# Changing an antibody against 7,8-dihydroneopterin aldolase

The target is 7,8-dihydroneopterin aldolase from Actinomycetota: MPLVEAHGGTSDPAVEIELQGLSIHTHHGVTEAEREIGQRLNIDVGFDVPDCDAVLTDRLEDTIDYAEVADIVALAATERSYKTLERLANVIAERLMERFGSEAVRVRAAKPQPPIPLAIDEVAVEVERVRIDDDDEPEDEDEDQA

The starting antibody Fv, numbered sequentially along each chain: VH: DVQLQESGPSLVKPSQTLSLTCSVTGDAISIDGLSWIRKFPGNRLEYMGYVDDDGDTLYNPSLKSRISITRDTSKNQYYLDLNSVTTEDTATYYCANLRRDYWGQGTLVTVSA VL: DIVLTQSPATLSVTPGNSVSLSCRASQSIGFLLHWYQQKSHESPRLLIKAASRRESGIPSRFSGSGSGTDFTLSINSVETEDFGMYFCQQMDSRPTTFGGGTKLEIK

Modelled complex:
Amino acid sequence: MPLVEAHGGTSDPAVEIELQGLSIHTHHGVTEAEREIGQRLNIDVGFDVPDCDAVLTDRLEDTIDYAEVADIVALAATERSYKTLERLANVIAERLMERFGSEAVRVRAAKPQPPIPLAIDEVAVEVERVRIDDDDEPEDEDEDQA
Amino acid sequence: DVQLQESGPSLVKPSQTLSLTCSVTGDAISIDGLSWIRKFPGNRLEYMGYVDDDGDTLYNPSLKSRISITRDTSKNQYYLDLNSVTTEDTATYYCANLRRDYWGQGTLVTVSA
Amino acid sequence: DIVLTQSPATLSVTPGNSVSLSCRASQSIGFLLHWYQQKSHESPRLLIKAASRRESGIPSRFSGSGSGTDFTLSINSVETEDFGMYFCQQMDSRPTTFGGGTKLEIK
């Protein structure tokens, strides 16, 4: 009977929150020389917030603290070296998901001056992590046995 | 819980190699690397370097010619070797995972003839 | 290397009073500065990360502020367990460096 059950109102609007262009000097890379010299990375972060109360309440506590997001990203990018941008982006995404519990987090890490002898504007990796709700999938009734 | 414990000699003669061990107990999988930091008389702290969970190292350039940081994952131990020590290397040596704020208790090493 | 200059070198305070400790960087480090406390015969303990983010379990009387080159650790209503050394550490440039410390002592 869920199809006939109706709600008289609407849910809170879904919101996508983005922080773009976090420029951080970092020391990631495959070679020791690359890790010693370092380079700037541009990091973008996006969040899906399906029920963002700030749309209705106009209160800062009902949305994600953007300054804290920037802190988490900068700390993850500077605390140690990783060899690949994929691993760095995934570490950032994991920390953001754990801190804010958002339904989805996207992290893009870009090298604006890639160490490639070609005319390339940038090399970038994007990782998306999506929270999976697996508590709602009992199949036991269909497996009722004979 | 993770516990770090430094061990090694408390007295080393000039020109010798200072060798210390950091033993990790508890949930050793939770750390992603280990740093060595030393505190000189007069309370000055110096970051010496680290080794990460892939075995890659980073050394303070001031020590790079003399320092080696290694690990033995089967024993959950990390090692510091500092070659050609002088009396200026007298300090309390700490092993730490700085990201998690885990520190050993520190061990005083005196370099004297 | 980035030099962190802490002042004052020693700060004498009566418990219950408030204090501020200064850390100044030789070049801009954004907000990538940590504060540590080290009591006598203990290892350092992280208090504040990223200039202003208090670590879990750190009392609310500790707070950090600042960015760029000038940073402050504030302790409201100092308690007897707060006496000891305080160090700042920058994470912006390699090698990571520490300040020279401020000794907080009973007046």

Every structure and binding effect described here is computed, not measured.

## Heavy-chain D32E and L58R, light-chain M91V

This variant is expected to be a much weaker binder than the starting design, our reference. In the reference, heavy-chain D32 in CDR-H1 makes a backbone hydrogen bond to target R80, light-chain M91 in CDR-L3 rests against target E79, and heavy-chain L58 has no steady partner. The variant yields no reliable bound structure, so the cause is unclear.

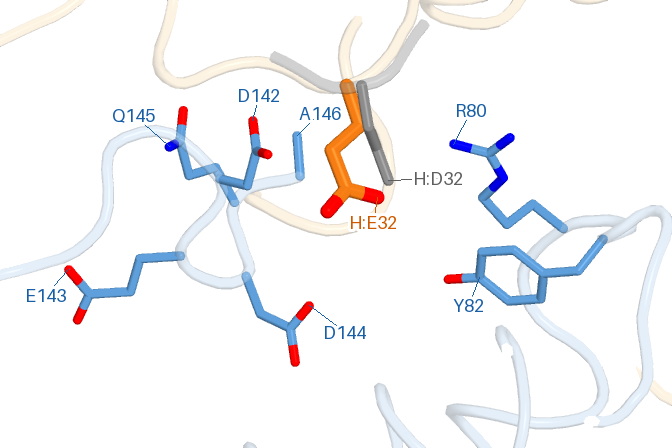
Heavy-chain D32E with target R80 and Y82, showing the old side chain in gray, the new one in orange and target residues in blue. Here and below, any dashes link polar atoms that lie close in one sampled model; the text goes by what most predictions agree on, which may be fewer bonds.

## Heavy-chain L58R and R99S, light-chain M91V

Predicted affinity decreases. Heavy-chain R99 in CDR-H3 forms a salt bridge with target E79 and lies against the like-charged target R95. Serine removes both the attraction and the possible repulsion, while valine shortens another side chain touching E79. Lost grip there is plausible, but the variant's placement is uncertain.

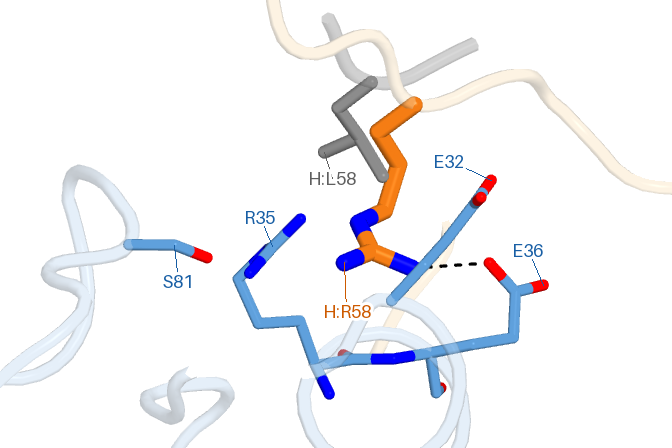
Heavy-chain L58R with target E32, R35, E36 and S81.

## Heavy-chain D32E, light-chain R94T

The pair is predicted to be very damaging. Light-chain R94 in CDR-L3 leans on target H27 and hydrogen-bonds to target S81, both in loops. Threonine may be too short to do the same, though no dependable model confirms this or separates it from D32E.

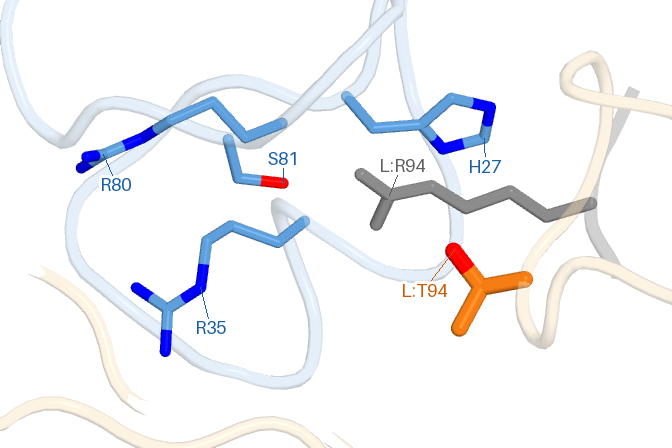
Light-chain R94T with target H27, R35, R80 and S81.

## Heavy-chain D56N and R99F

These changes are expected to hurt badly. Each removes a charge from a salt bridge: heavy-chain D56 in CDR-H2 pairs with target K83, and heavy-chain R99 with target E79. Asparagine keeps the size of aspartate but cannot match its attraction to lysine, and phenylalanine offers glutamate no polar partner. The new contacts remain unresolved.

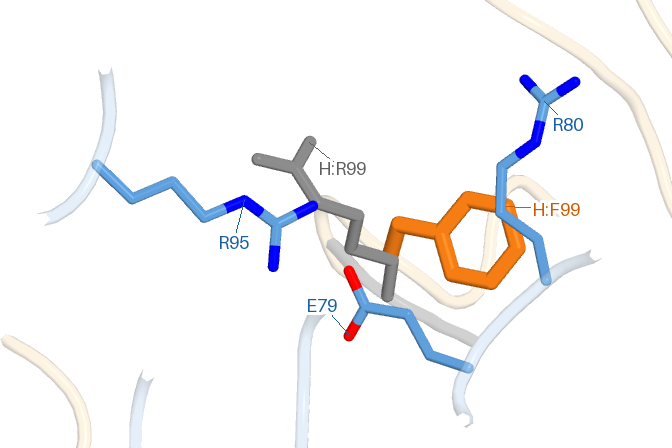
Heavy-chain R99F with target E79, R80 and R95.

## Heavy-chain D32E and R99S, light-chain M91V

This variant is inferior by the score. Heavy-chain E32 keeps the backbone bond to target R80 and adds salt bridges to R80 and R87, so glutamate can fit here. Heavy-chain S99 touches target E79 without a salt bridge, and light-chain V91 leaves E79 and only grazes target L75 and T78.

Meanwhile, heavy-chain D52 and D54 pair with target K83, but D52 loses its packing against R80 and D54 its bridge to R87. The gains apparently do not cover the losses.

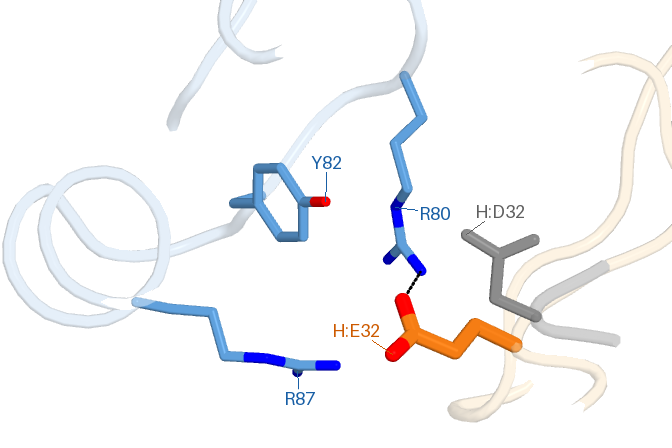
Heavy-chain D32E with target R80, Y82 and R87.

## Heavy-chain D54E and D56Q, light-chain R94S

Predicted affinity decreases sharply. Heavy-chain D54 and D56 in CDR-H2 pair with target R87 and K83, respectively. The changes lengthen the first acid, neutralize the second, and shorten the light-chain side chain that reaches target H27 and S81. Any of these could matter, and the modelled complex is too uncertain to say which.

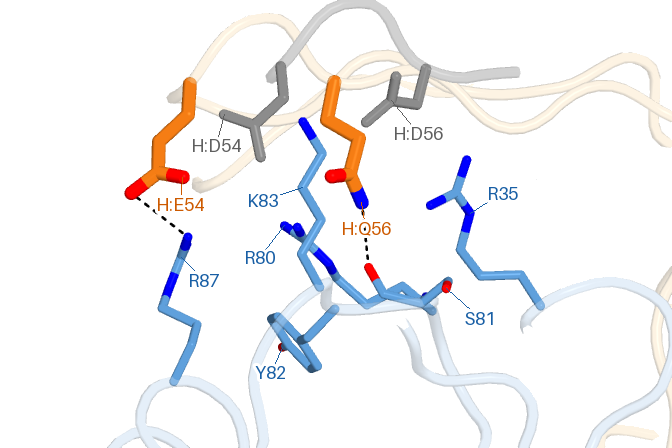
Heavy-chain D56Q and D54E with target R80, S81, K83 and R87.

## Heavy-chain D32V, D53N and D54Y

A far weaker binder is expected. Heavy-chain D53 bridges to target R80 and R87, D54 to R87, and D32 also sits by R80. Stripping these acids probably leaves the target's basic patch poorly matched, although no convincing bound arrangement emerges.

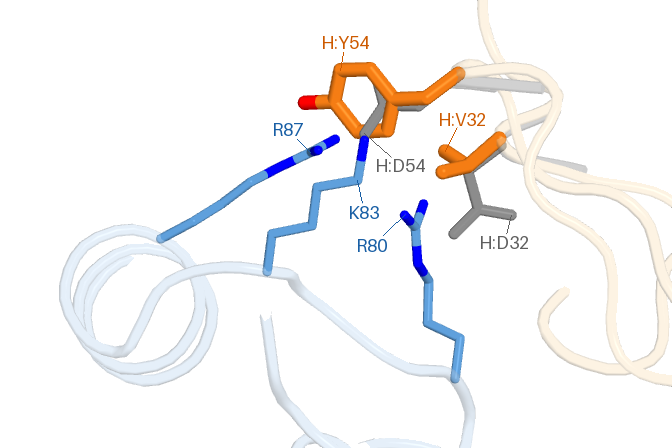
Heavy-chain D54Y and D32V laid onto the reference pose, with target R80, K83 and R87.

## Heavy-chain Y50L and R99G, light-chain M91W

The combination is predicted to be highly damaging. Heavy-chain Y50 in CDR-H2 hydrogen-bonds to the backbone of target S81, which a leucine side chain cannot do. Beside target E79, glycine removes the arginine's charge and tryptophan adds bulk. These are possible explanations only, as the binding mode is unsettled.

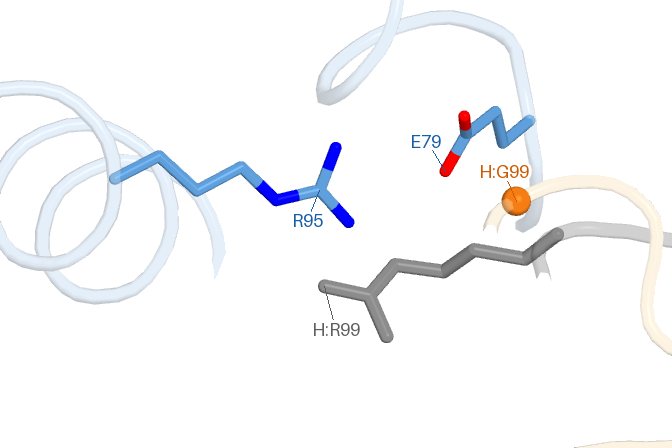
Heavy-chain R99G with target E79 and R95.

## Heavy-chain D32T, light-chain K49R

By the score, this variant is far inferior. Light-chain K49, a framework residue, lies against target L75 on a helix, and arginine keeps its charge with a broader tip. Threonine could in principle retain the backbone bond from heavy-chain position 32 to target R80. With no trustworthy structure, the contacts do not explain the drop.

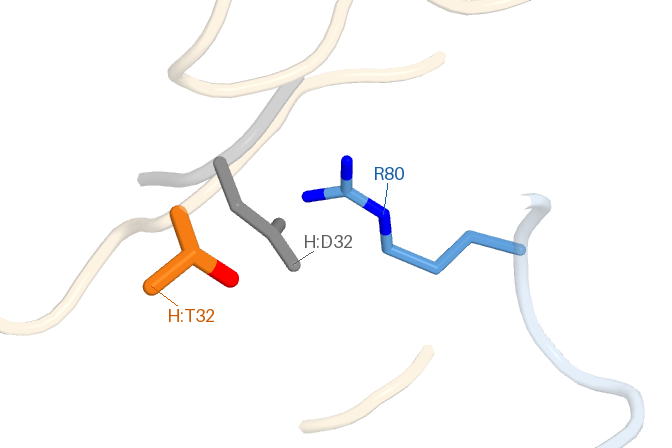
Heavy-chain D32T with target R80.

## Heavy-chain D32E and R99E

The changes are expected to hurt considerably. Reversing the charge at heavy-chain position 99 might suit target R95, but it replaces the partner of target E79 with another acid. Repulsion is a reasonable guess, though the variant cannot be placed reliably and D32E may contribute.

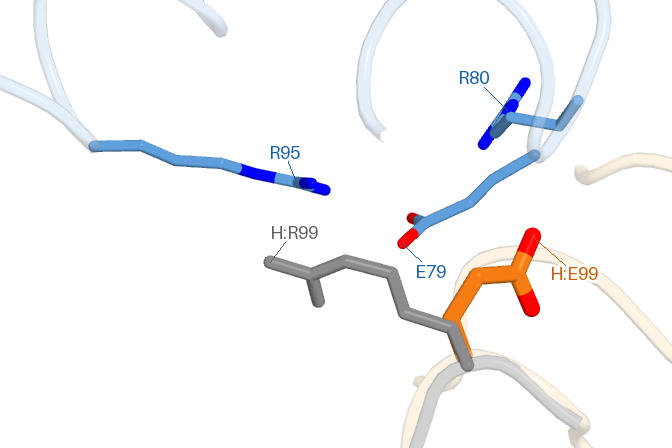
Heavy-chain R99E with target E79, R80 and R95.

## Heavy-chain Y50G and R99N, light-chain A50S

Predicted affinity decreases steeply. Glycine deletes the tyrosine that bonds to target S81, and asparagine cannot form a salt bridge with target E79. Light-chain A50 in CDR-L2, which sits against target D71, gains a hydroxyl. The prediction is too uncertain to show whether that finds a partner.

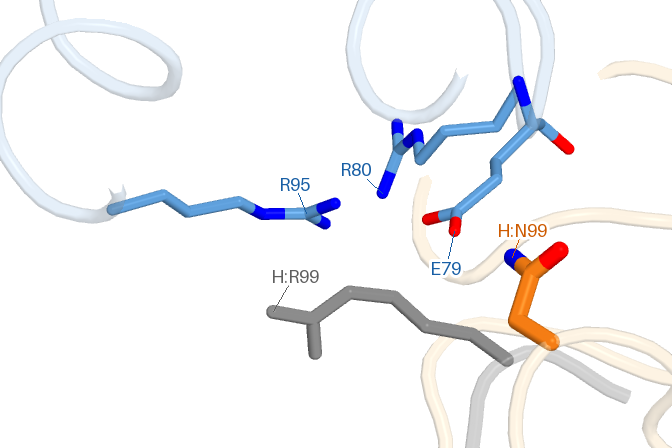
Heavy-chain R99N with target E79, R80 and R95.

## Heavy-chain G33L, L58R and L98Q

This set is predicted to be strongly advantageous and becomes the reference. None of the original residues holds a steady target contact. Now heavy-chain L33 in CDR-H1 nestles against target R80, giving the long arginine side chain a nonpolar surface to rest on. Heavy-chain R58 in CDR-H2 forms salt bridges with E32 and E36 on a target helix, despite the nearby positive R35. Heavy-chain Q98 in CDR-H3 still has no regular partner.

Elsewhere, heavy-chain D32 gains a salt bridge to target R95, light-chain M91 moves from target E79 to L75, and heavy-chain R99 stops packing against E79. The added contacts probably drive the gain, but no change is isolated, and L58R also appears in earlier losing variants.

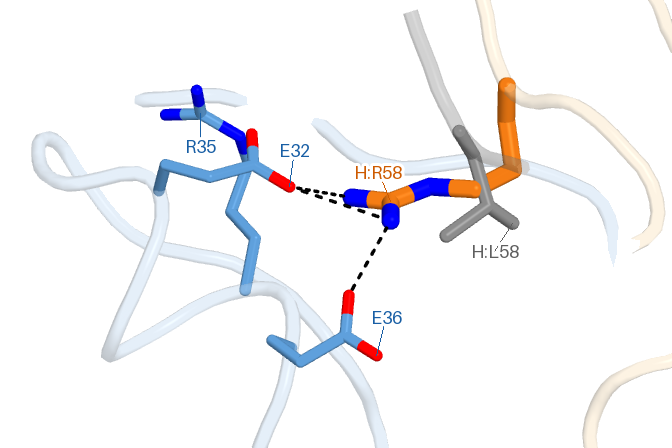
Heavy-chain L58R with target E32, R35 and E36.

## Heavy-chain R99E and R100N, light-chain R94H

The variant is expected to be a much weaker binder than the new reference. Heavy-chain position 99 trades one like-charged neighbor for another, with arginine against target R95 becoming glutamate against target E79. Heavy-chain N100 loses the arginine's salt bridge to target E98, and light-chain H94 lets go of target H27 and S81.

Heavy-chain R58 picks up contacts with target H27 and the R35 backbone but loses its bridge to E32, and heavy-chain D32 parts from target R95. Poorer charge pairing overall is a likely cause.

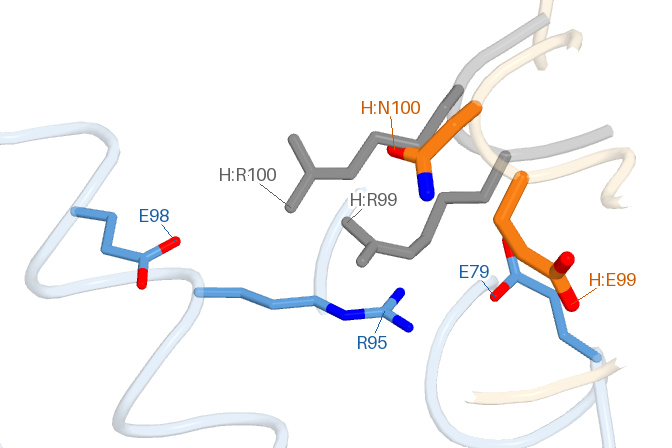
Heavy-chain R99E and R100N with target E79, R95 and E98.

## Heavy-chain D53Q and D56W

These changes are predicted to be severely damaging. Heavy-chain Q53 merely brushes target R80 and R87, where aspartate forms salt bridges. Heavy-chain W56 lies against target R35 and K83 but gives up the charge pair with K83, and heavy-chain D54 loses a bridge to R80. Aromatic bulk seems a poor exchange for this loop's negative charge.

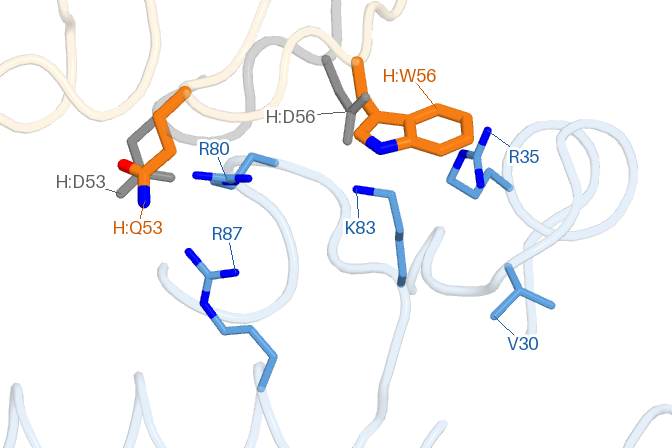
Heavy-chain D56W and D53Q with target R35, R80, K83 and R87.

## Heavy-chain L33I and Y50R

A large decrease in affinity is predicted. In the reference, heavy-chain L33 and Y50 both press against target R80, and Y50 also bonds to the S81 backbone. Isoleucine branches closer to the backbone than leucine, and arginine brings a positive charge toward R80. Either could disturb the fit, but there is no firm structure to check.

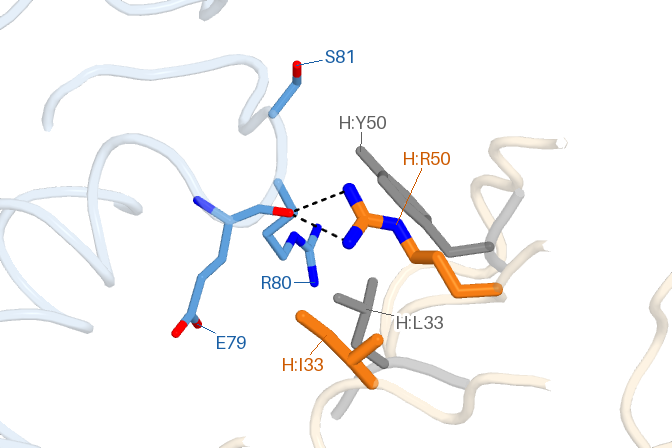
Heavy-chain Y50R and L33I with target E79, R80 and S81.

## Light-chain F31W and M91V

This pair is superior by the score and is carried forward. Light-chain F31 in CDR-L1 rests on D71 and A74 of a target helix. Tryptophan covers A70 and A74 and hydrogen-bonds to D71, using a ring NH that phenylalanine lacks.

Light-chain V91 makes only glancing contact with target L75 and T78, where methionine sits against L75, and light-chain L32 loses touch with target A74. Tryptophan therefore looks the likelier source of the gain, although it is never tested alone.

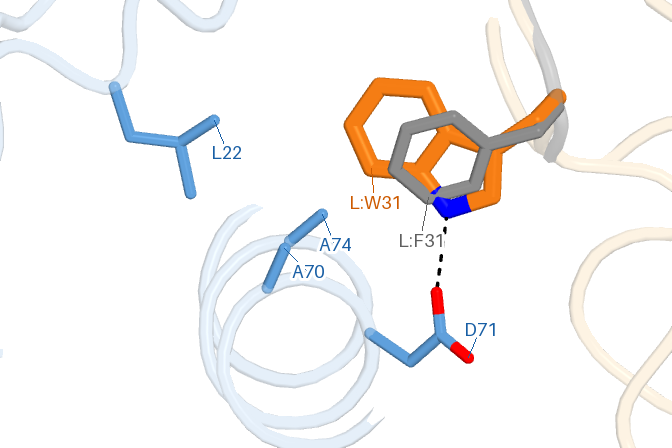
Light-chain F31W with target L22, A70, D71 and A74.

## The final design

The best design carries heavy-chain G33L, L58R and L98Q with light-chain F31W and M91V. It has a confidently modelled interface and is expected to be a much stronger binder than the start.

Its sequence: VH: DVQLQESGPSLVKPSQTLSLTCSVTGDAISIDLLSWIRKFPGNRLEYMGYVDDDGDTRYNPSLKSRISITRDTSKNQYYLDLNSVTTEDTATYYCANQRRDYWGQGTLVTVSA VL: DIVLTQSPATLSVTPGNSVSLSCRASQSIGWLLHWYQQKSHESPRLLIKAASRRESGIPSRFSGSGSGTDFTLSINSVETEDFGMYFCQQVDSRPTTFGGGTKLEIK

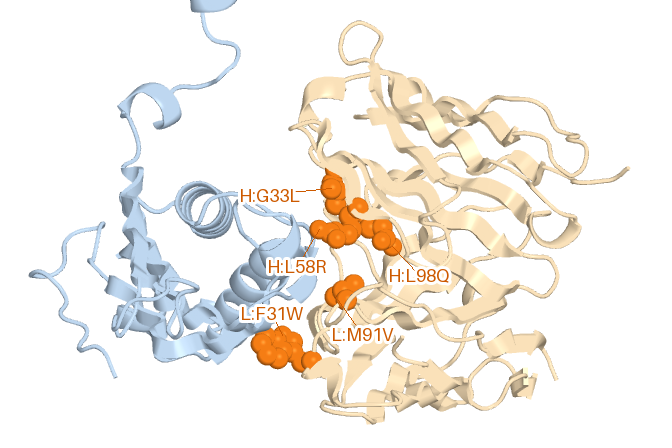
The final complex, with the target in pale blue, the binder in pale orange and side chains that differ from the start as orange spheres.

## What this target wants from a binder

The predictions favor acids facing the target's basic patch: heavy-chain D52, D53, D54 and D56 against R80, R87 and K83, with heavy-chain D32 by R95. Target R80 also suits packing partners, namely heavy-chain L33 and Y50, the latter bonding to the S81 backbone.

They favor arginine where the target is acidic, with heavy-chain R58 at E32 and E36 and light-chain R53 at D65 and D71. Light-chain R94 supplies a long polar reach to target H27 and S81. The helix bearing target A70, D71 and A74 appears to suit a large aromatic hydrogen-bond donor at light-chain position 31, with a small alanine at light-chain position 50 beside D71.

The predictions argue against neutralizing the CDR-H2 acids or replacing heavy-chain D32, Y50 or R99, or light-chain R94. Every variant that does so fares worse, even though R99 sits beside a like charge. Because changes always come in groups, these warnings apply most firmly to the combinations tried.